The target is a CZB domain-containing protein from Gallionella sp.

Target sequence: MKRLLGGLGVNKKTIFPVDVLRKSQMREQLNLVGAAEQHVLWKNRMGHHVQGHLNEALDSGLVGQDGICQLGAWIKGSELHALSHTQAYRELDFAHDLFHEFGAGIIEKLNQGDHAGAHQLYKNQYSLAMQHIVGALTKINRLLQEP

Starting minibinder sequence: MTLEERLASLSPDDPDYPKVVMKLFDKLNGITDPEEANRGFDDYDEYQGKSKAEIVEILRKKLGI

The predicted pose of the binder on its target:
């Protein structure tokens, strides 16, 4: 029969888990809804280009930079580091990279006059990457809510 | 100060950071009506035709926040 350190007279404050404190800080500092929203707004804007509603010249450079958006900065930085060992983090990192890569690919296809290819990439790979970002953020939020 | 310079001066945690990123995206891609661009276009995506506030609410429910 095993007992935790509490049965040895240890002060509860002295055994307070570091992971619990770190998760509380992450919940306060990370706007996961806002990060997801930013990517939805990118996708919606891309949809207008794909449907020909915006006929301006397109710049793939910003869209392809996964580190420039707020979520990308959190993935590349220390803000999500405490979760970097988790499957949810790896899913987020991978789906996020693909989202920006496919976004740049859509723009390149539009600039080349490949409207059918752009539409197919948008509808399939780009939309799927967006779904995976939201799914990964949902899993990350669950991890942050666990004791 | 350019949008690029503004962005470089911001911490990613600054509430203005995502706003500046979206302004830069819109500038570089010739989007003059961001409100209309937020609504997306007519397909089967649940975010199509939604206001910014509606999108946020959908995402709060999905994430459990």

All structures and binding effects described here, however plausible, are computed rather than measured.

The first variant makes two swaps in the binder, V21T in helix 2 and L59K in helix 4. V21 rests against the target's W42, while L59 lies among target residues A36, E37, V40 and V134. The variant is predicted to bind worse, and the starting design remains the parent sequence. No reliable binding arrangement emerges. Both swaps put polar groups against largely nonpolar surfaces, so either could be responsible.

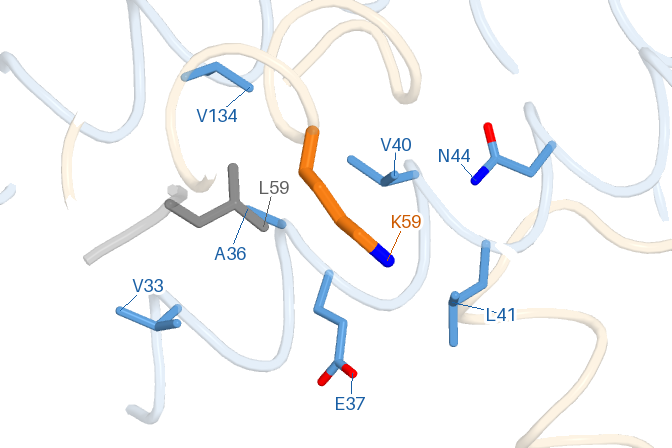
L59K laid onto the parent's pose near A36, E37, V40 and V134, with the old side chain gray, the new one orange and target residues blue. These views use one predicted model apiece and draw its polar contacts as dashes; the description keeps to bonds found in a majority of the models.

Y17W, in helix 2, is paired with the loop swap Y47V. The original tyrosines touch the target's I68 and V40, respectively. The modelled interaction gets weaker, and neither swap is kept. The complex is too uncertain to assign new contacts, though tryptophan may crowd its site and valine may fall short of its partner.

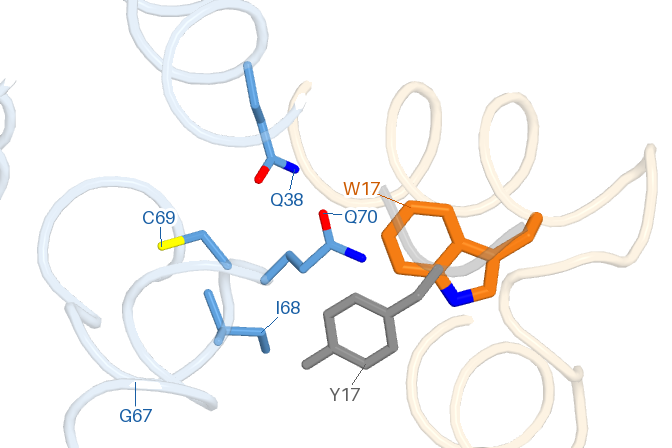
Y17W laid onto the parent's pose near target residues I68, C69 and Q70.

L28E changes a helix 2 residue with no consistent target contact, while Y47L replaces the ring beside the target's V40. This variant is inferior by the score and is set aside. Again, its placement is unreliable. Losing the tyrosine is a possible cause shared with the previous variant, but the added charge could also matter.

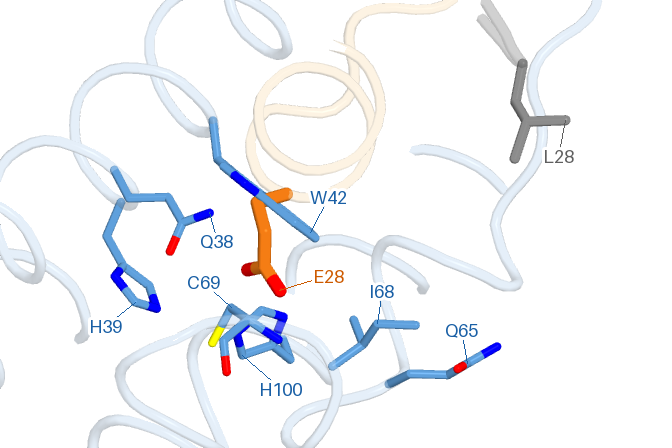
L28E laid onto the parent's pose, with target residues including H39, W42 and I68.

The next variant combines D13N, at a loop position without a lasting target contact, and V56T, where helix 4 leans on the target's E37. It is predicted to bind far better and becomes the parent sequence. N13 forms hydrogen bonds with the target's W74 and E79, and T56 forms one with E37. Elsewhere, the binder's D42 gains a salt bridge to target K43. Both swaps plausibly suit acidic neighbors: asparagine removes a charge that would repel glutamate, and threonine adds a hydroxyl to a valine-like shape. Their shares of the gain cannot be separated.

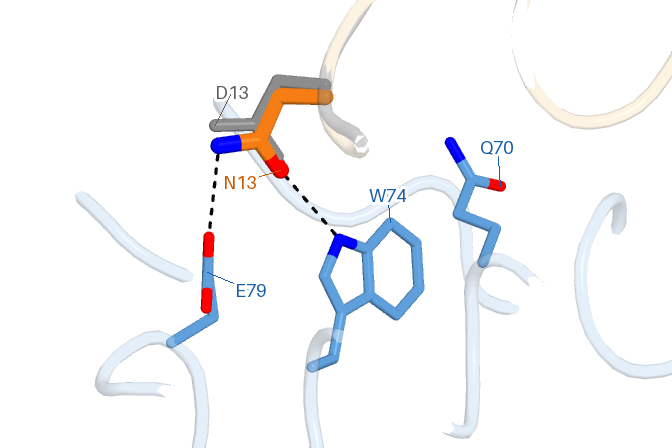
D13N with target residues Q70, W74 and E79.

F41L and D42H alter adjacent loop residues. F41 lies against the target's G47, H48 and Q51, while D42 pairs with K43 and hydrogen-bonds to Y122. A weaker binder is expected, so the parent sequence stands. L41 trades target G47 for H53, and H42 hydrogen-bonds to Q51 and the G47 backbone. These new contacts may not make up for the lost ring and salt bridge.

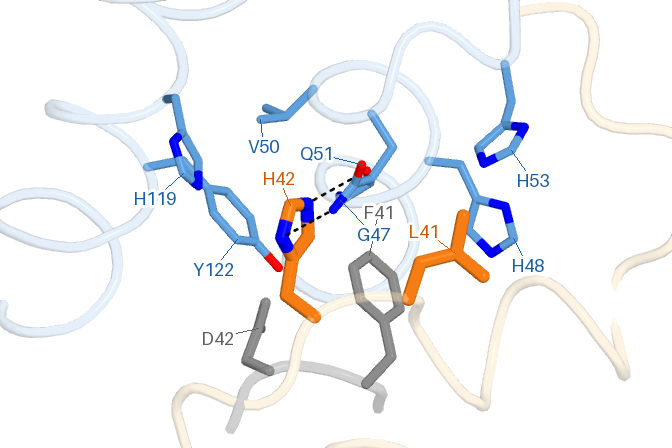
D42H and F41L with target residues G47, H48, Q51, H53 and Y122.

F25Q replaces a helix 2 ring that meets the target's W42, R45 and V63, and I55V shortens a helix 4 side chain touching V40. The modelled interaction becomes much weaker, and the pair is dropped. V55 still reaches V40, but Q25 retains only W42. A polar amide probably fills this broad site poorly, although the smaller valine may contribute.

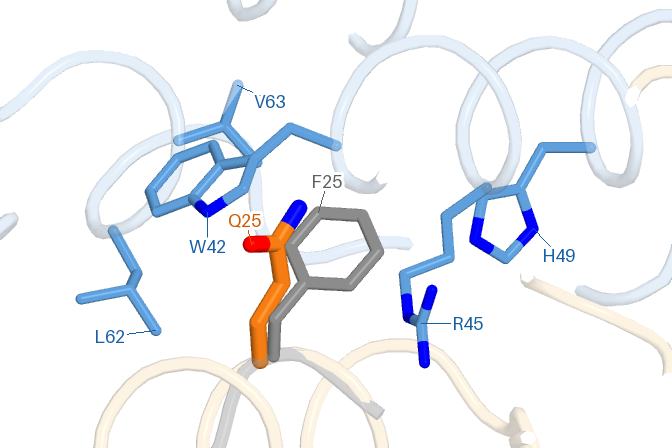
F25Q with target residues W42, R45 and V63.

A37Q enlarges a helix 3 residue beside the target's R45, and Y44L replaces a loop tyrosine touching K123 and S127. The variant is predicted to bind worse and is not retained. The binder shifts position: Q37 only grazes target L128, L44 has no stable partner, and N13 loses its bond to target W74. Crowding at position 37 or loss of the ring could explain the movement.

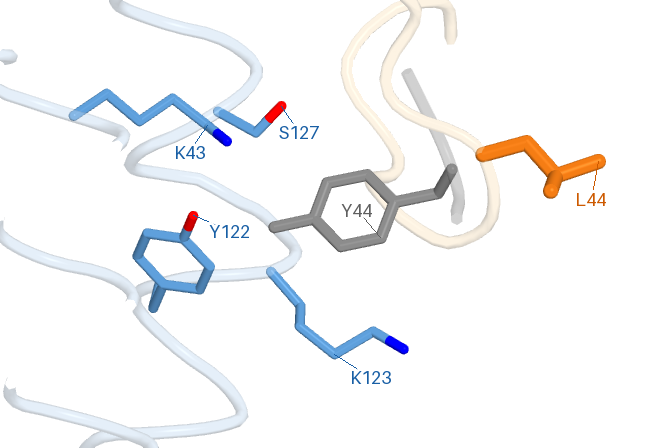
Y44L with target residues K43, Y122, K123 and S127.

A37Q appears again, now with Y44R, changing the same residues that touch the target's R45, K123 and S127. By the score this variant is far inferior, leaving the parent sequence unchanged. The binder again moves, and neither new side chain holds a contact. Arginine may be repelled by the target's nearby lysines, but both variants carry Q37 and lack Y44, so the cause of the shift stays open.

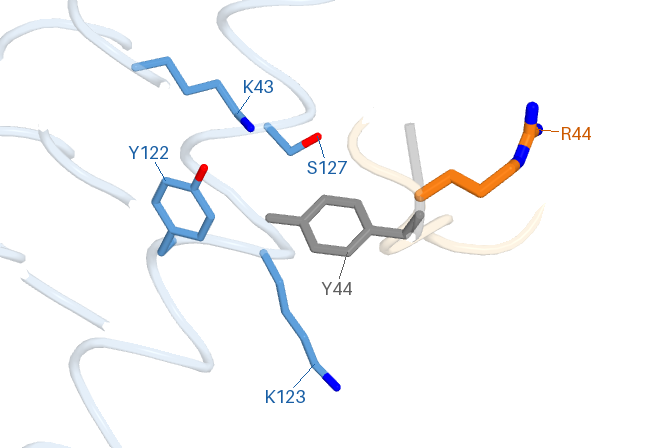
Y44R with target residues K43, Y122, K123 and S127.

In helix 3, E36D accompanies N38F. E36 makes a backbone hydrogen bond with the target's H48, while N38 touches L41 and hydrogen-bonds to R45 and, through backbone, N44. This is expected to be a much weaker binder and is discarded. D36 and F38 still touch H48 and L41, but those hydrogen bonds disappear, as does the bridge from binder D42 to target K43. The site appears to need polar pairing that phenylalanine cannot supply.

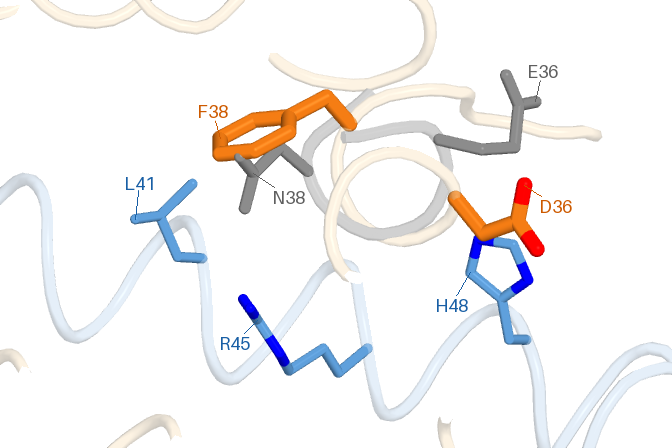
N38F and E36D with target residues L41, R45 and H48.

Y47H alone changes the loop tyrosine, which in the current parent sequence spans the target's V40 and M130. Predicted binding is far worse, so tyrosine stays. Histidine keeps V40 but loses M130. This nonpolar patch seems to favor a large ring, consistent with the earlier variants carrying valine or leucine here.

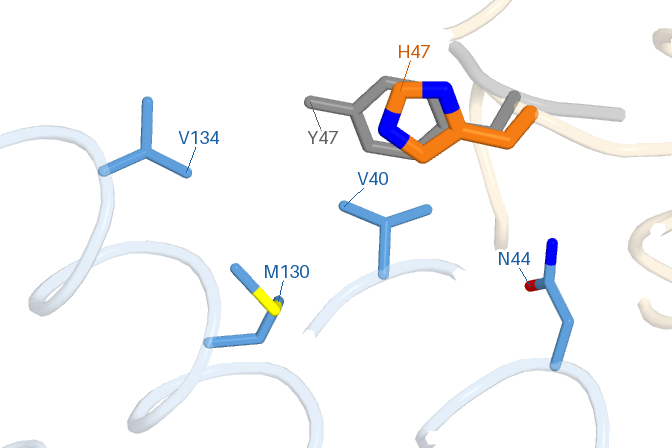
Y47H with target residues V40, N44, M130 and V134.

N38Q lengthens the helix 3 amide that meets the target's L41, N44 and R45, while F41Y adds a hydroxyl to the loop ring beside G47, H48 and Q51. The modelled interaction weakens sharply, and both swaps are rejected. The binder's Q38 loses the bond to R45, Y41 keeps only H48, and D42 parts from target K43 and Y122. The region may have little room for longer side chains.

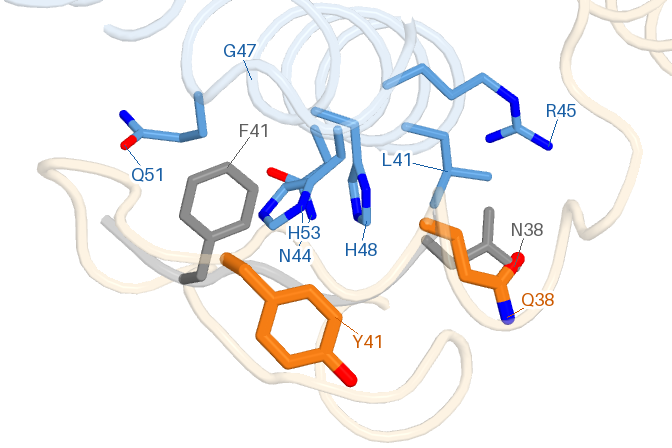
F41Y and N38Q with target residues including R45, G47, H48 and Q51.

I65W enlarges the binder's C-terminal residue, which touches the target's V33 and N141. The result is far inferior by the score, and isoleucine is retained. Tryptophan touches the same two residues, so the contacts do not explain the loss.

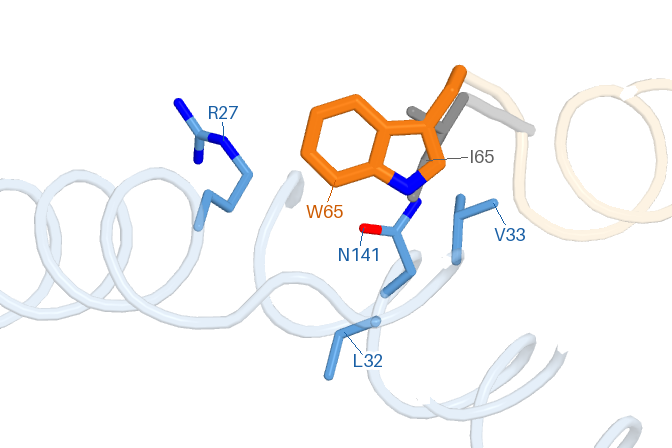
I65W with target residues R27, L32, V33 and N141.

N38D puts a charge in the helix 3 site beside the target's L41, N44 and R45. It comes with K62I in helix 4, where lysine has a backbone hydrogen bond with target T138. The variant is predicted to bind better and becomes the new parent sequence. D38 keeps the L41 and N44 contacts and forms a salt bridge with R45, while I62 only brushes V134 and T138. The binder's K52 loses its bridge to target E37. Adding a complementary charge without adding length is a likely benefit at position 38, though K62I may share the credit.

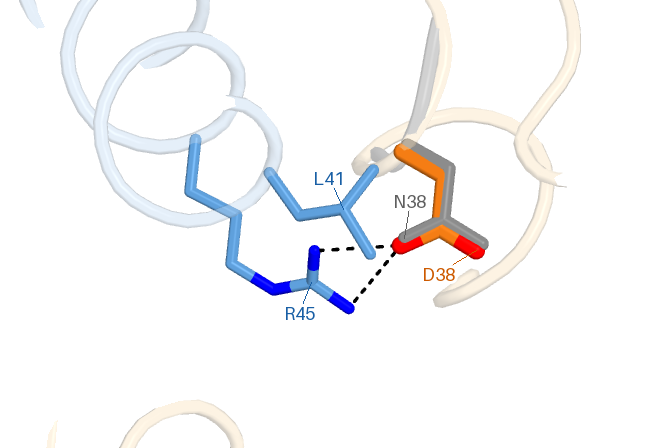
N38D with target residues L41 and R45.

Two loop swaps follow, D14I and F41L. D14 lightly contacts the target's Q70, and F41 lies against G47, H48 and Q51. A far weaker binder is expected, and neither swap is carried forward. No dependable complex is obtained. Every variant replacing F41 has scored worse, which suggests that phenylalanine matters, but each included a second swap.

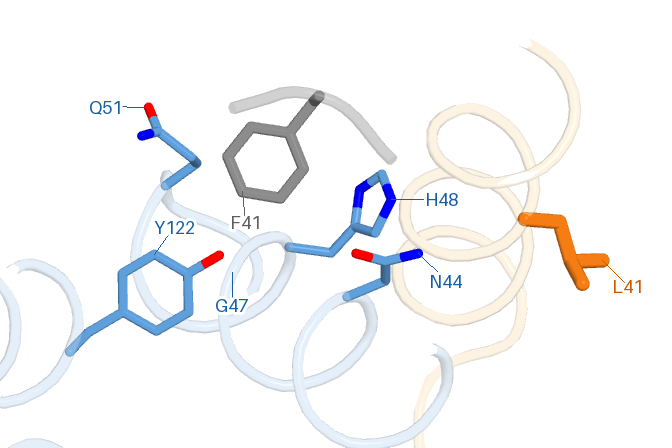
F41L laid onto the parent's pose near target residues G47, H48, Q51 and Y122.

L7F changes a helix 1 leucine that touches the target's I68 in the current parent sequence. The modelled interaction gets stronger, and this variant takes over as parent. F7 has the same partner, so no new contact explains the gain, though its broader ring may cover I68 more fully.

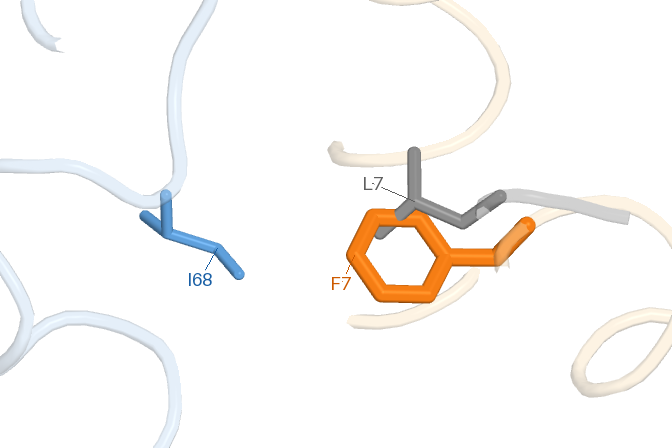
L7F with target residue I68.

D45G removes a loop side chain that forms a salt bridge with the target's K43. The variant is predicted to bind far worse, so aspartate remains. Glycine makes no persistent contact, and the binder's D42 also loses its hydrogen bond to target Y122. The lost charge pair and a more flexible loop probably both contribute.

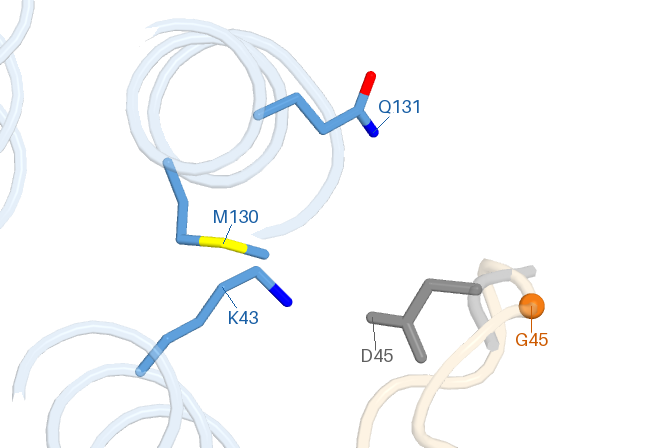
D45G with target residues K43, M130 and Q131.

The best design overall carries L7F, D13N, N38D, V56T and K62I. It has a confidently modelled interface and is predicted to bind far better than the starting design.

Final sequence: MTLEERFASLSPNDPDYPKVVMKLFDKLNGITDPEEADRGFDDYDEYQGKSKAEITEILRKILGI

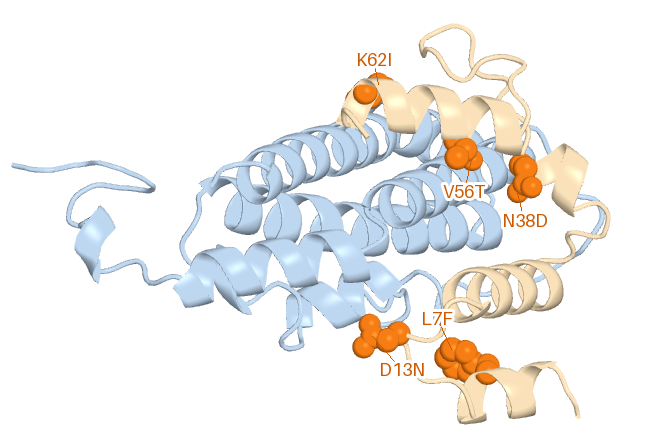
The final complex, with the target pale blue, the binder pale orange and side chains that differ from the start as orange spheres.

The predictions favor a binder that covers this target's nonpolar patches with well-fitted side chains. Aromatic rings suit binder position 7 against target I68, position 25 against W42 and V63, and position 47 against V40 and M130. Phenylalanine at 41 and tyrosine at 44 also appear worth keeping. Aliphatic residues at binder positions 55, 59, 63 and 65 cover the target surface around V33, V40 and V134.

Charged target residues appear to want short, complementary partners. The favored design places aspartates at binder positions 26 and 38 against R45, and at 42 and 45 against K43. Neutral hydrogen-bond donors at 13 and 56 face the target's E79 and E37. The predictions discourage polar replacements on the nonpolar patches, a smaller side chain at 47, loss of the acids facing K43, and extra bulk at 37, 38 or 65. Of these lessons, those for positions 7, 45, 47 and 65 rest on single swaps, while the others are inferred from paired swaps and modelled contacts.